Side-chain swaps in a nanobody against a bacterial Tox-HNH-HHH domain protein

The starting design was a 114-residue nanobody, modelled against a mostly helical patch of a bacterial Tox-HNH-HHH domain-containing protein.

Target: MGNRFYDKEYKGRDIEFKSDNFSNGPRSKESLDRMNRQIDKDALGKEAGTANPHWHFEHDPTKADEMKPILDKLKENNIPWTWGKDAPSF

Starting nanobody: QVQLVESGGGLVQAGGSLRLSCAASGSIFNLNIMGWYRQAPGKQRELVAAISSTGLTVYADSVKGRFTLSRDNAKNTVYLQMNSLKPEDTAVYYCNVKGGDRYWGQGTQVTVSS

Structure prediction before any mutation:
């Protein structure tokens, strides 16, 4: 799966798929900045009622210290996230 | 917790302008979304405009091109410039902020006379 997948029929969720492999060293500043901007976009869509976002990571993001602010921001905006090799199960 | 101070409402003739302000204070560490909702009598509260900490905005279709939302992160203040006002814009306008928890202002009345 690429970086973005939207399927309203997928239990009413707009799924963001992230393929980052956290064991290959820390995410670049550019990658983290992109994630931050995408969270803002998802949060505004949720506020407007035009999106129901969910982030799914292929790899466990809690293994990367630099991801903590990203995961905290998702939580603060009530955007759920999961991880696993397969698509999330709802 | 978070206190919101709203100002700028009032009575204005159609075609006129108003500027609403909302300043957040208190435990304001991570205010991700700031914005305005409005509620007219007998109607549901609806989003008017919202702005992220990085300046991305969303507007209700009914106000696009007439209203402009801006944010001063240093002051934790959001401003709504309301131009070309119509009687349909008459409502109580509520400041709203979200930074983990969601907080609402007391509301400020905007009345647009024909």
């Amino acid at each position: 799966m690429g970086n973005r997948f939207y399927d309203k029929e997928y239990k009413g969720r707009d799924i963001e798929f992230k393929s980052d492999n956290f064991s290959n060293g820390p995410r670049s500043k550019e990658s983290l900045d992109r994630m931050n901007r995408q969270i803002d976009k998802d949060a505004l869509g949720k506020e407007a009622g035009t999106a129901n976002p969910h982030w799914h990571f292929e790899h466990d993001p809690t293994k990367a210290d630099e991801m903590k602010p990203i995961l905290d921001k998702l939580k603060e905006n009530n955007i759920p996230w999961t991880w696993g090799k397969d698509a999330p199960s709802f | 917790q978070v206190q919101l101070v709203e100002s700028g409402g009032g009575l204005v003739q159609a075609g006129g302008s108003l500027r609403l302000s909302c300043a957040a204070s208190g435990s304001i560490f991570n205010l991700n979304i700031m914005g305005w909702y409005r509620q007219a009598p007998g109607k549901q509260r609806e989003l008017v405009a919202a702005i992220s900490s990085t300046g991305l905005t969303v507007y209700a279709d009914s106000v696009k091109g007439r209203f402009t939302l801006s944010r001063d992160n240093a002051k934790n203040t959001v401003y709504l410039q309301m131009n070309s006002l119509k009687p349909e814009d008459t409502a109580v306008y509520y400041c709203n902020v979200k930074g983990g928890d969601r907080y609402w202002g007391q509301g400020t009345q905007v009345t647009v006379s024909s």

Numbering runs sequentially along each chain, without an antibody scheme. The nanobody's CDR2 lay against target Asp40, Lys41, Leu44 and Ala48, while CDR1 and CDR3 both reached target Glu47, Glu76 and Asn77. From the framework, Tyr37 hydrogen-bonded to target Glu47, and Leu47 rested against target Glu47 and Ala48. All structures and binding effects here were computed, and none was measured. Each design was built on, and compared with, the best so far, called the working design.

The first swap was p.Lys98His in CDR3. The lysine had leaned on target Asn77 and hydrogen-bonded to Asn78 and the Glu76 backbone. Predicted affinity came out about even, so the starting design stayed. Histidine traded those contacts for a hydrogen bond to target Glu47. Binder Gly100 gained a backbone bond to target Glu76, while binder Asn30 stopped resting against it. Gains and losses may have cancelled.

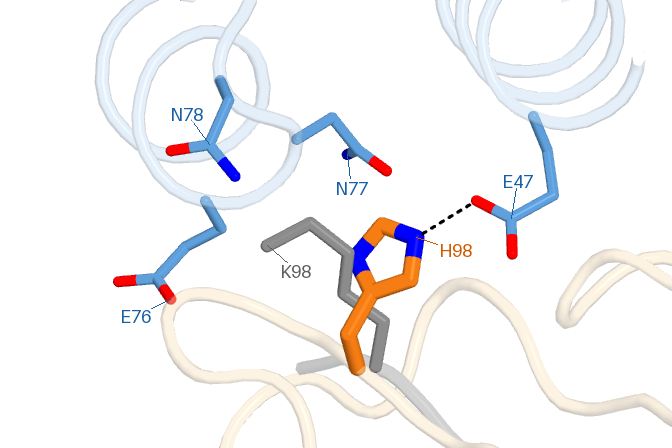
The p.Lys98His swap with target Glu47, Glu76, Asn77 and Asn78, showing the old side chain in gray, the new in orange and target residues in blue. Only one of the repeated predictions is pictured each time, with dashes for its possible hydrogen bonds; the text counts only contacts that most of the models share.

Next came p.Ile51Arg/p.Ser52Tyr in CDR2. Ile51 had only grazed target Leu44, while Ser52 sat against Asp40 and Leu44 and hydrogen-bonded to Asp40. The model said the pair greatly weakened the interface, and both were dropped. The variant could not be placed reliably. Tyrosine may have been too bulky so near the helix, or arginine may have disturbed a usually inward-facing position, but their effects could not be separated.

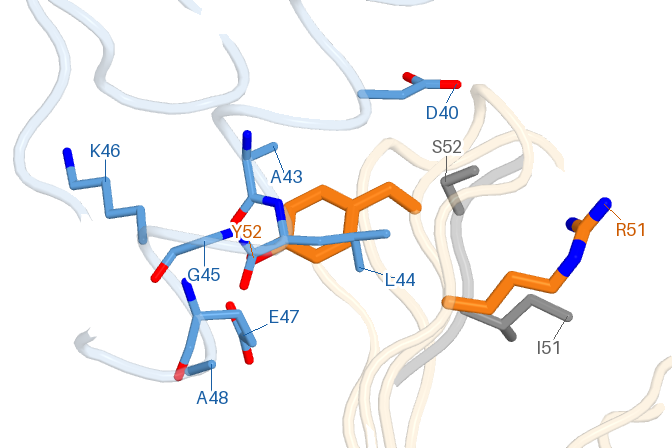
The p.Ile51Arg/p.Ser52Tyr variant laid onto the earlier pose, with target Asp40 and Ala43 through Ala48.

In p.Ile33Phe/p.Leu56Thr, two hydrophobic contacts changed. CDR1's Ile33 had touched target Ala43, Leu44 and Glu47, and CDR2's Leu56 had touched Asp40, Lys41 and Leu44. Predicted binding was far down, and neither swap was kept. Again no dependable pose emerged. Crowding by the ring, loss of nonpolar cover with threonine, or both could have spoiled the fit around target Leu44.

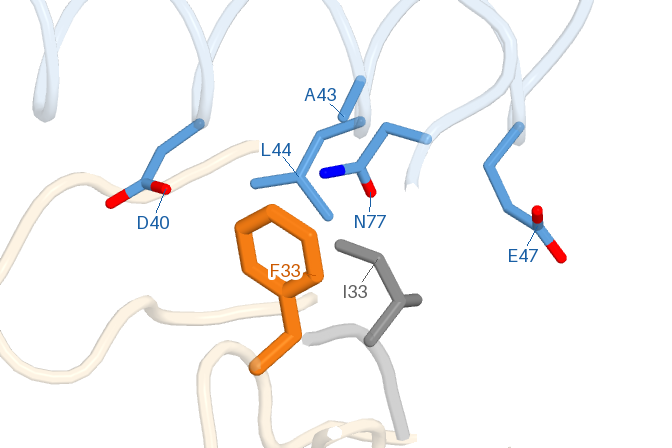
The p.Ile33Phe swap with target Asp40, Ala43, Leu44, Glu47 and Asn77.

With p.Lys98Val, the swap fell on the lysine that reached target Glu76, Asn77 and Asn78. This binder was expected to grip worse and was set aside. Its placement was uncertain, but valine's side chain cannot hydrogen-bond, so it probably offered no compensation of the kind histidine had found.

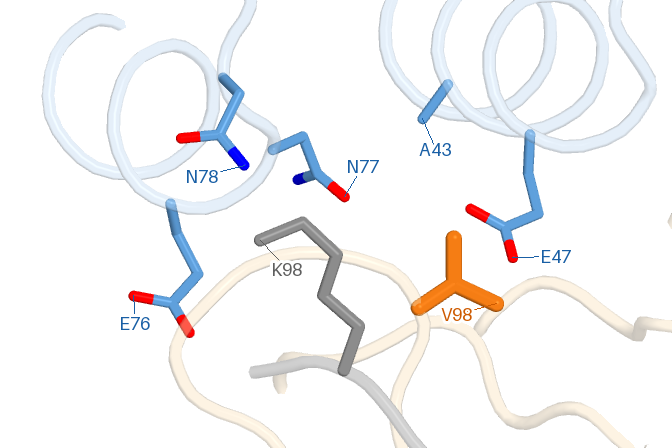
The p.Lys98Val swap with target Ala43, Glu47, Glu76, Asn77 and Asn78.

The p.Thr57Val swap changed a CDR2 residue that just brushed target Leu44. It ranked about equally for predicted binding and was not adopted. Valine stayed just as peripheral. It has nearly threonine's shape, and the lost hydroxyl apparently did little for the interface.

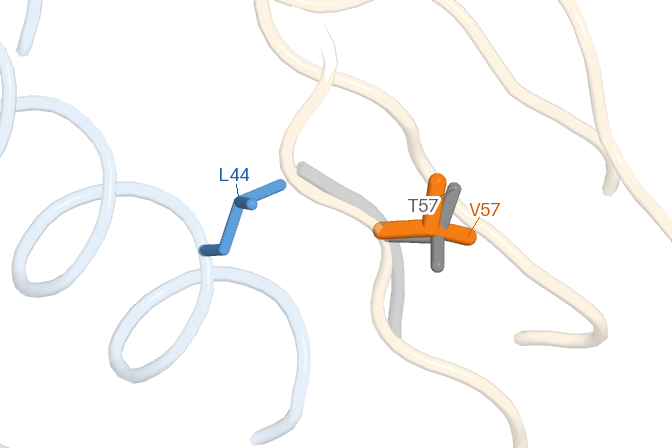
The p.Thr57Val swap with target Leu44.

Then p.Asn32Gln/p.Ile33Leu changed neighbours in CDR1. Asn32 had hydrogen-bonded to target Glu76 and touched Asn77, and Ile33 had covered Ala43, Leu44 and Glu47. Computed affinity came out ahead, making this the working design. Gln32 hydrogen-bonded to target Lys73, Glu76 and Asn77, Leu33 kept isoleucine's partners, and binder Gly100 gained a backbone-to-backbone bond with target Glu76. Glutamine's longer reach was a plausible contributor, though neither swap was tested alone.

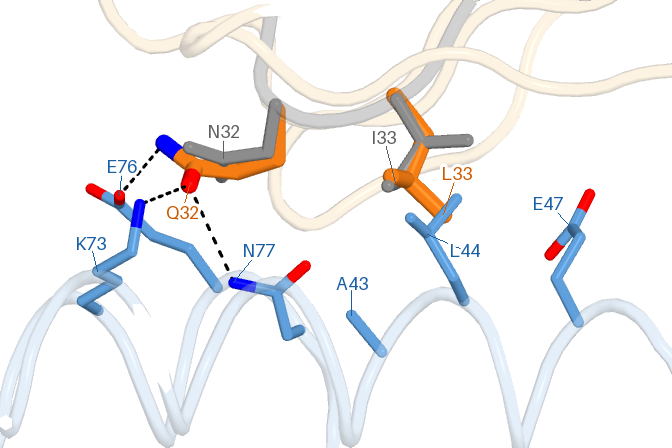
The p.Asn32Gln/p.Ile33Leu swaps with target Ala43, Leu44, Glu47, Lys73, Glu76 and Asn77.

On this background came p.Lys98His again, where lysine now lay against target Asn77 and Asn78 and hydrogen-bonded to Asn78. The model said the interface weakened, so lysine stayed. Histidine kept only the Asn77 contact, although binder Ser52 gained contact with target Leu44. This time no bond to target Glu47 formed, and binder Gly100 already had its backbone bond, so there was probably too little to offset losing target Asn78.

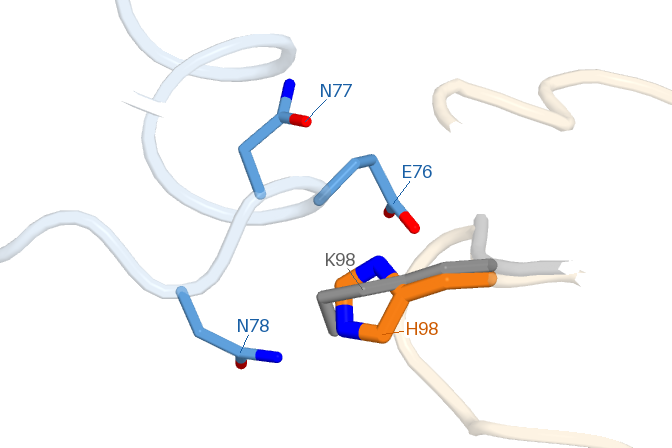
The p.Lys98His swap with target Glu76, Asn77 and Asn78.

The p.Gly100Lys swap added a side chain in CDR3, where glycine's backbone had bonded to the backbone of target Glu76. The predicted call was that binding went down, and glycine remained. Lys100 still bonded to target Glu76 through its own backbone, but the backbone-to-backbone link was gone and no salt bridge appeared. Binder Asn30 lost its close fit against target Glu76, while binder Leu56 gained contact with target Leu44. The loop may have needed glycine's flexibility.

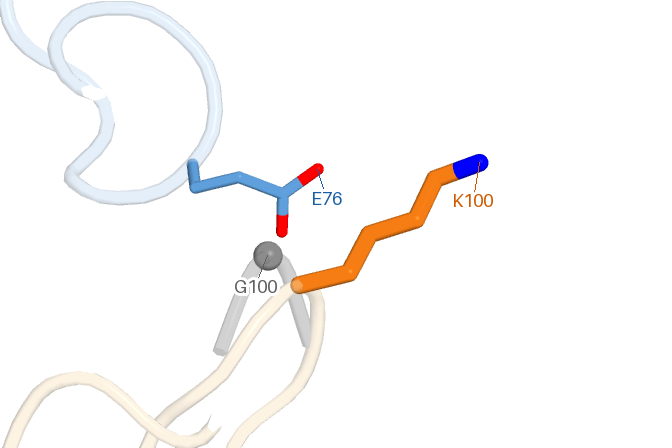
The p.Gly100Lys swap with target Glu76.

Further along CDR3, p.Arg102Lys replaced the arginine that formed a salt bridge with target Glu47. The modelled grip was worse, and the swap was discarded. Lysine held no lasting contact with the target, and the hydrogen bond to target Asn78 passed from binder Lys98 to the backbone of binder Gly100. Charge alone seemed insufficient, perhaps because arginine reaches farther and presents a broad group well suited to a carboxylate.

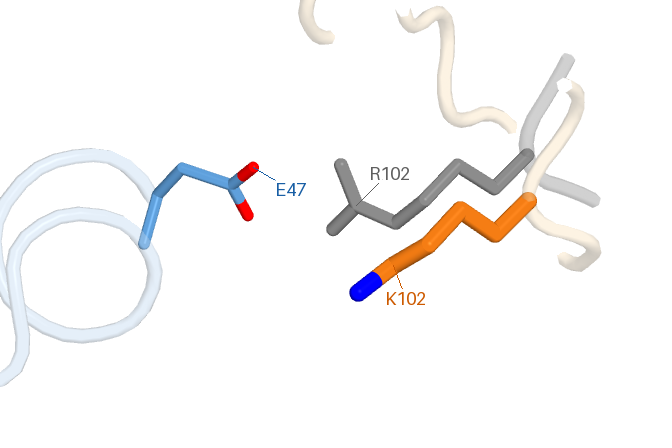
The p.Arg102Lys swap with target Glu47.

In CDR2, p.Ser53Gln lengthened a residue that had scarcely reached target Lys73. It ranked higher for predicted binding and joined the working design. Gln53 hydrogen-bonded to target Lys73, binder Ser52 settled against target Leu44, and the backbone of binder Thr54 bonded to target Asp40. The longer amide probably spanned a gap that serine could not, helping to seat the loop.

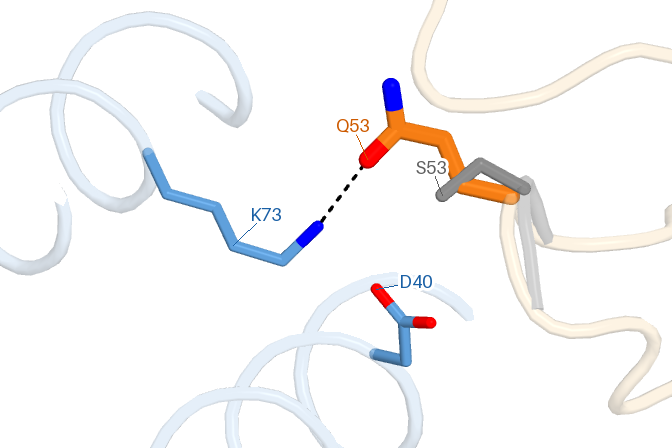
The p.Ser53Gln swap with target Asp40 and Lys73.

Next was p.Leu56Lys, at a leucine then resting against target Lys41. Predicted affinity came out behind, so leucine was retained. The new lysine touched both Arg37 and Lys41 of the target. That widened the contact but put a positive charge beside positive side chains, a likely penalty.

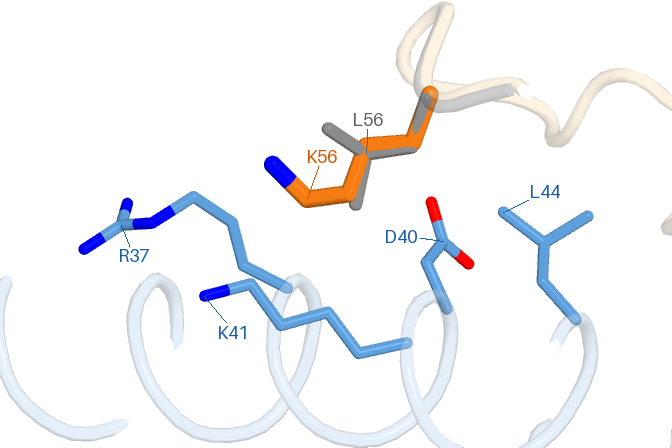
The p.Leu56Lys swap with target Arg37, Asp40, Lys41 and Leu44.

The p.Val58Asn swap put a polar residue where CDR2's valine had met target Leu44 and Ala48. The model said the interface held about as well, and the working design stayed unchanged. Asparagine kept the Leu44 contact and lost Ala48, suggesting that this particular contact contributed little.

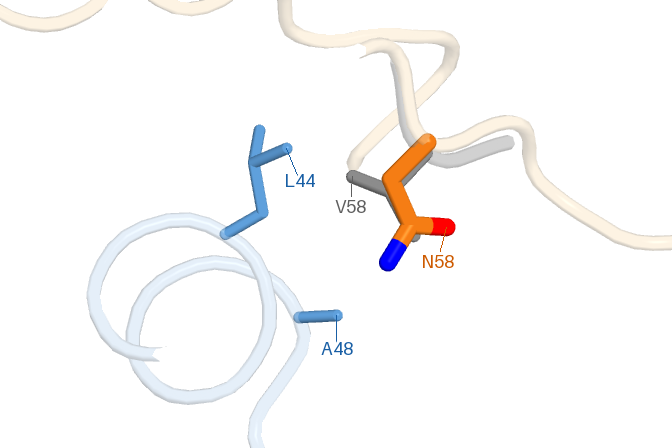
The p.Val58Asn swap with target Leu44 and Ala48.

With p.Gly100Asn, the swap again fell on the glycine whose backbone bonded to target Glu76. Computed binding was down, and glycine stayed. Asparagine only skimmed target Glu76, without the hydrogen bonds. Both replacements had lost the backbone-to-backbone link, which suggested that a side chain here hindered the loop's close approach.

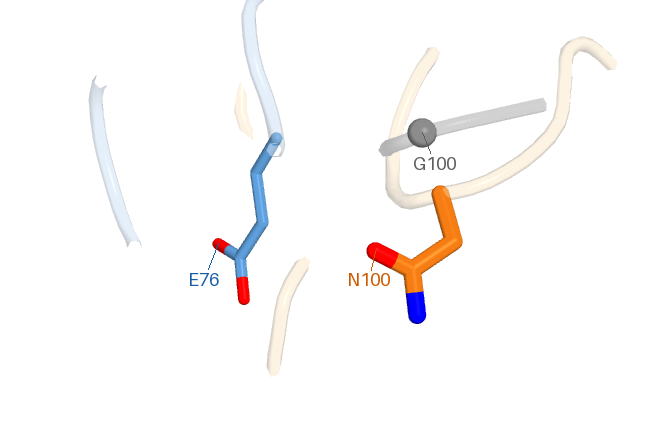
The p.Gly100Asn swap with target Glu76.

Then p.Thr57Phe placed a ring at the threonine that lightly touched target Leu44. This binder was predicted to grip worse and was not kept. Phenylalanine remained marginal to target Leu44, and the backbone of binder Gln53 gained a bond to target Asp40. The contacts did not explain the decline.

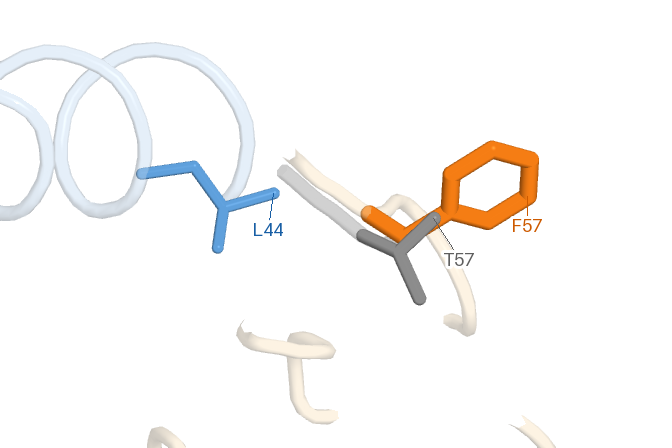
The p.Thr57Phe swap with target Leu44.

The p.Ser52Ala swap removed the hydroxyl from a serine that hydrogen-bonded to target Asp40 and sat against Asp40 and Leu44. It ranked higher for predicted binding and became the working design. Alanine kept both close contacts without the hydrogen bond. Burying a hydroxyl beside a leucine may have cost more than the bond repaid, especially with binder Thr54 already engaging target Asp40.

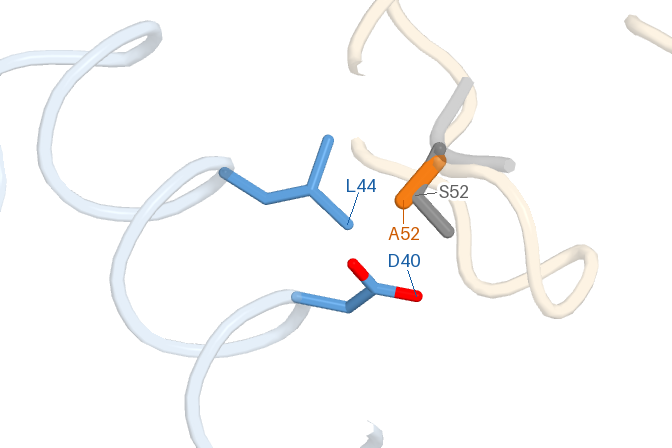
The p.Ser52Ala swap with target Asp40 and Leu44.

Back in CDR1, p.Gln32Asp replaced a glutamine that hydrogen-bonded to target Lys73 and Asn77 and lay against Glu76 and Asn77. Predicted affinity came out far behind, so glutamine stayed. Aspartate formed a salt bridge with target Lys73 and kept a bond to Asn77, but brought its negative charge close to Glu76. Binder Lys98 gained a bond to the target's Glu76 backbone. Meanwhile CDR2 lost Ala52's contact with target Leu44, Gln53's bond to target Lys73 and Thr54's backbone bond to target Asp40. Repulsion and the loosened loop probably outweighed the salt bridge.

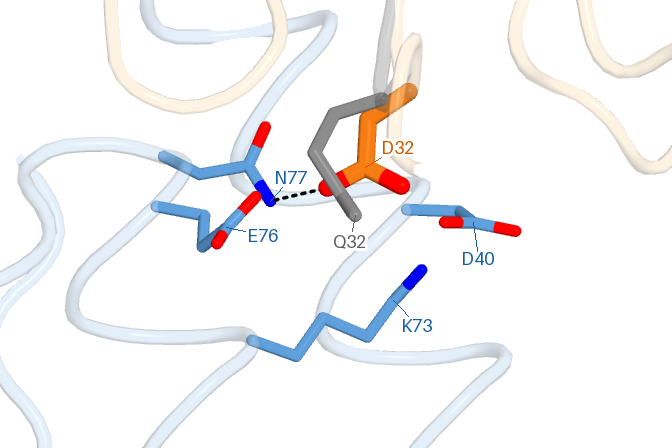
The p.Gln32Asp swap with target Asp40, Lys73, Glu76 and Asn77.

The best design overall carried p.Asn32Gln/p.Ile33Leu/p.Ser52Ala/p.Ser53Gln. Its predicted binding ranked far above the start, with moderate confidence in the modelled interface.

Final nanobody: QVQLVESGGGLVQAGGSLRLSCAASGSIFNLQLMGWYRQAPGKQRELVAAIAQTGLTVYADSVKGRFTLSRDNAKNTVYLQMNSLKPEDTAVYYCNVKGGDRYWGQGTQVTVSS

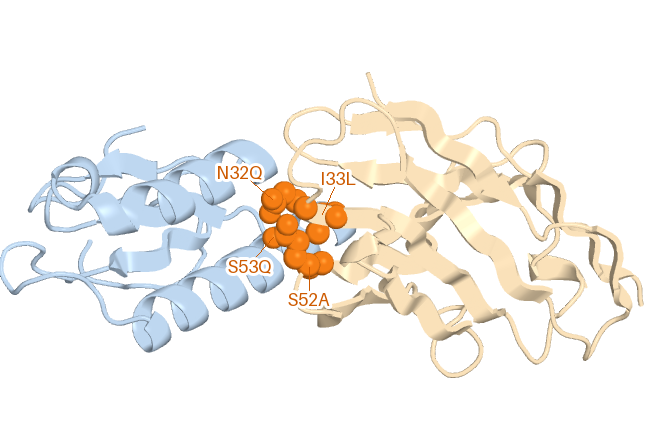
The final complex, with the target pale blue, the binder pale orange and side chains that differ from the start as orange spheres.

For this target, the predictions favored modest nonpolar side chains around its Leu44, with leucines at binder positions 33 and 56 and alanine at 52. Binder position 58 tolerated valine or asparagine, and 57 tolerated threonine or valine. Around the target's Lys73, Glu76 and Asn77, they favored long neutral amides, with glutamine at binder positions 32 and 53, although the gain at 32 was shared with the swap at 33. In CDR3 they favored Lys98 for target Asn77 and Asn78, Gly100 for backbone bonding to target Glu76, and Arg102 for target Glu47. Binder Tyr37, Leu47 and Thr54 also contributed contacts but were never varied.

The predictions argued against a negative charge at binder position 32, a positive charge at 56, the side chains tried at 100 and lysine in place of Arg102. Every design that added phenylalanine or tyrosine near target Leu44 also fell in predicted binding, although only phenylalanine at binder position 57 was tested alone.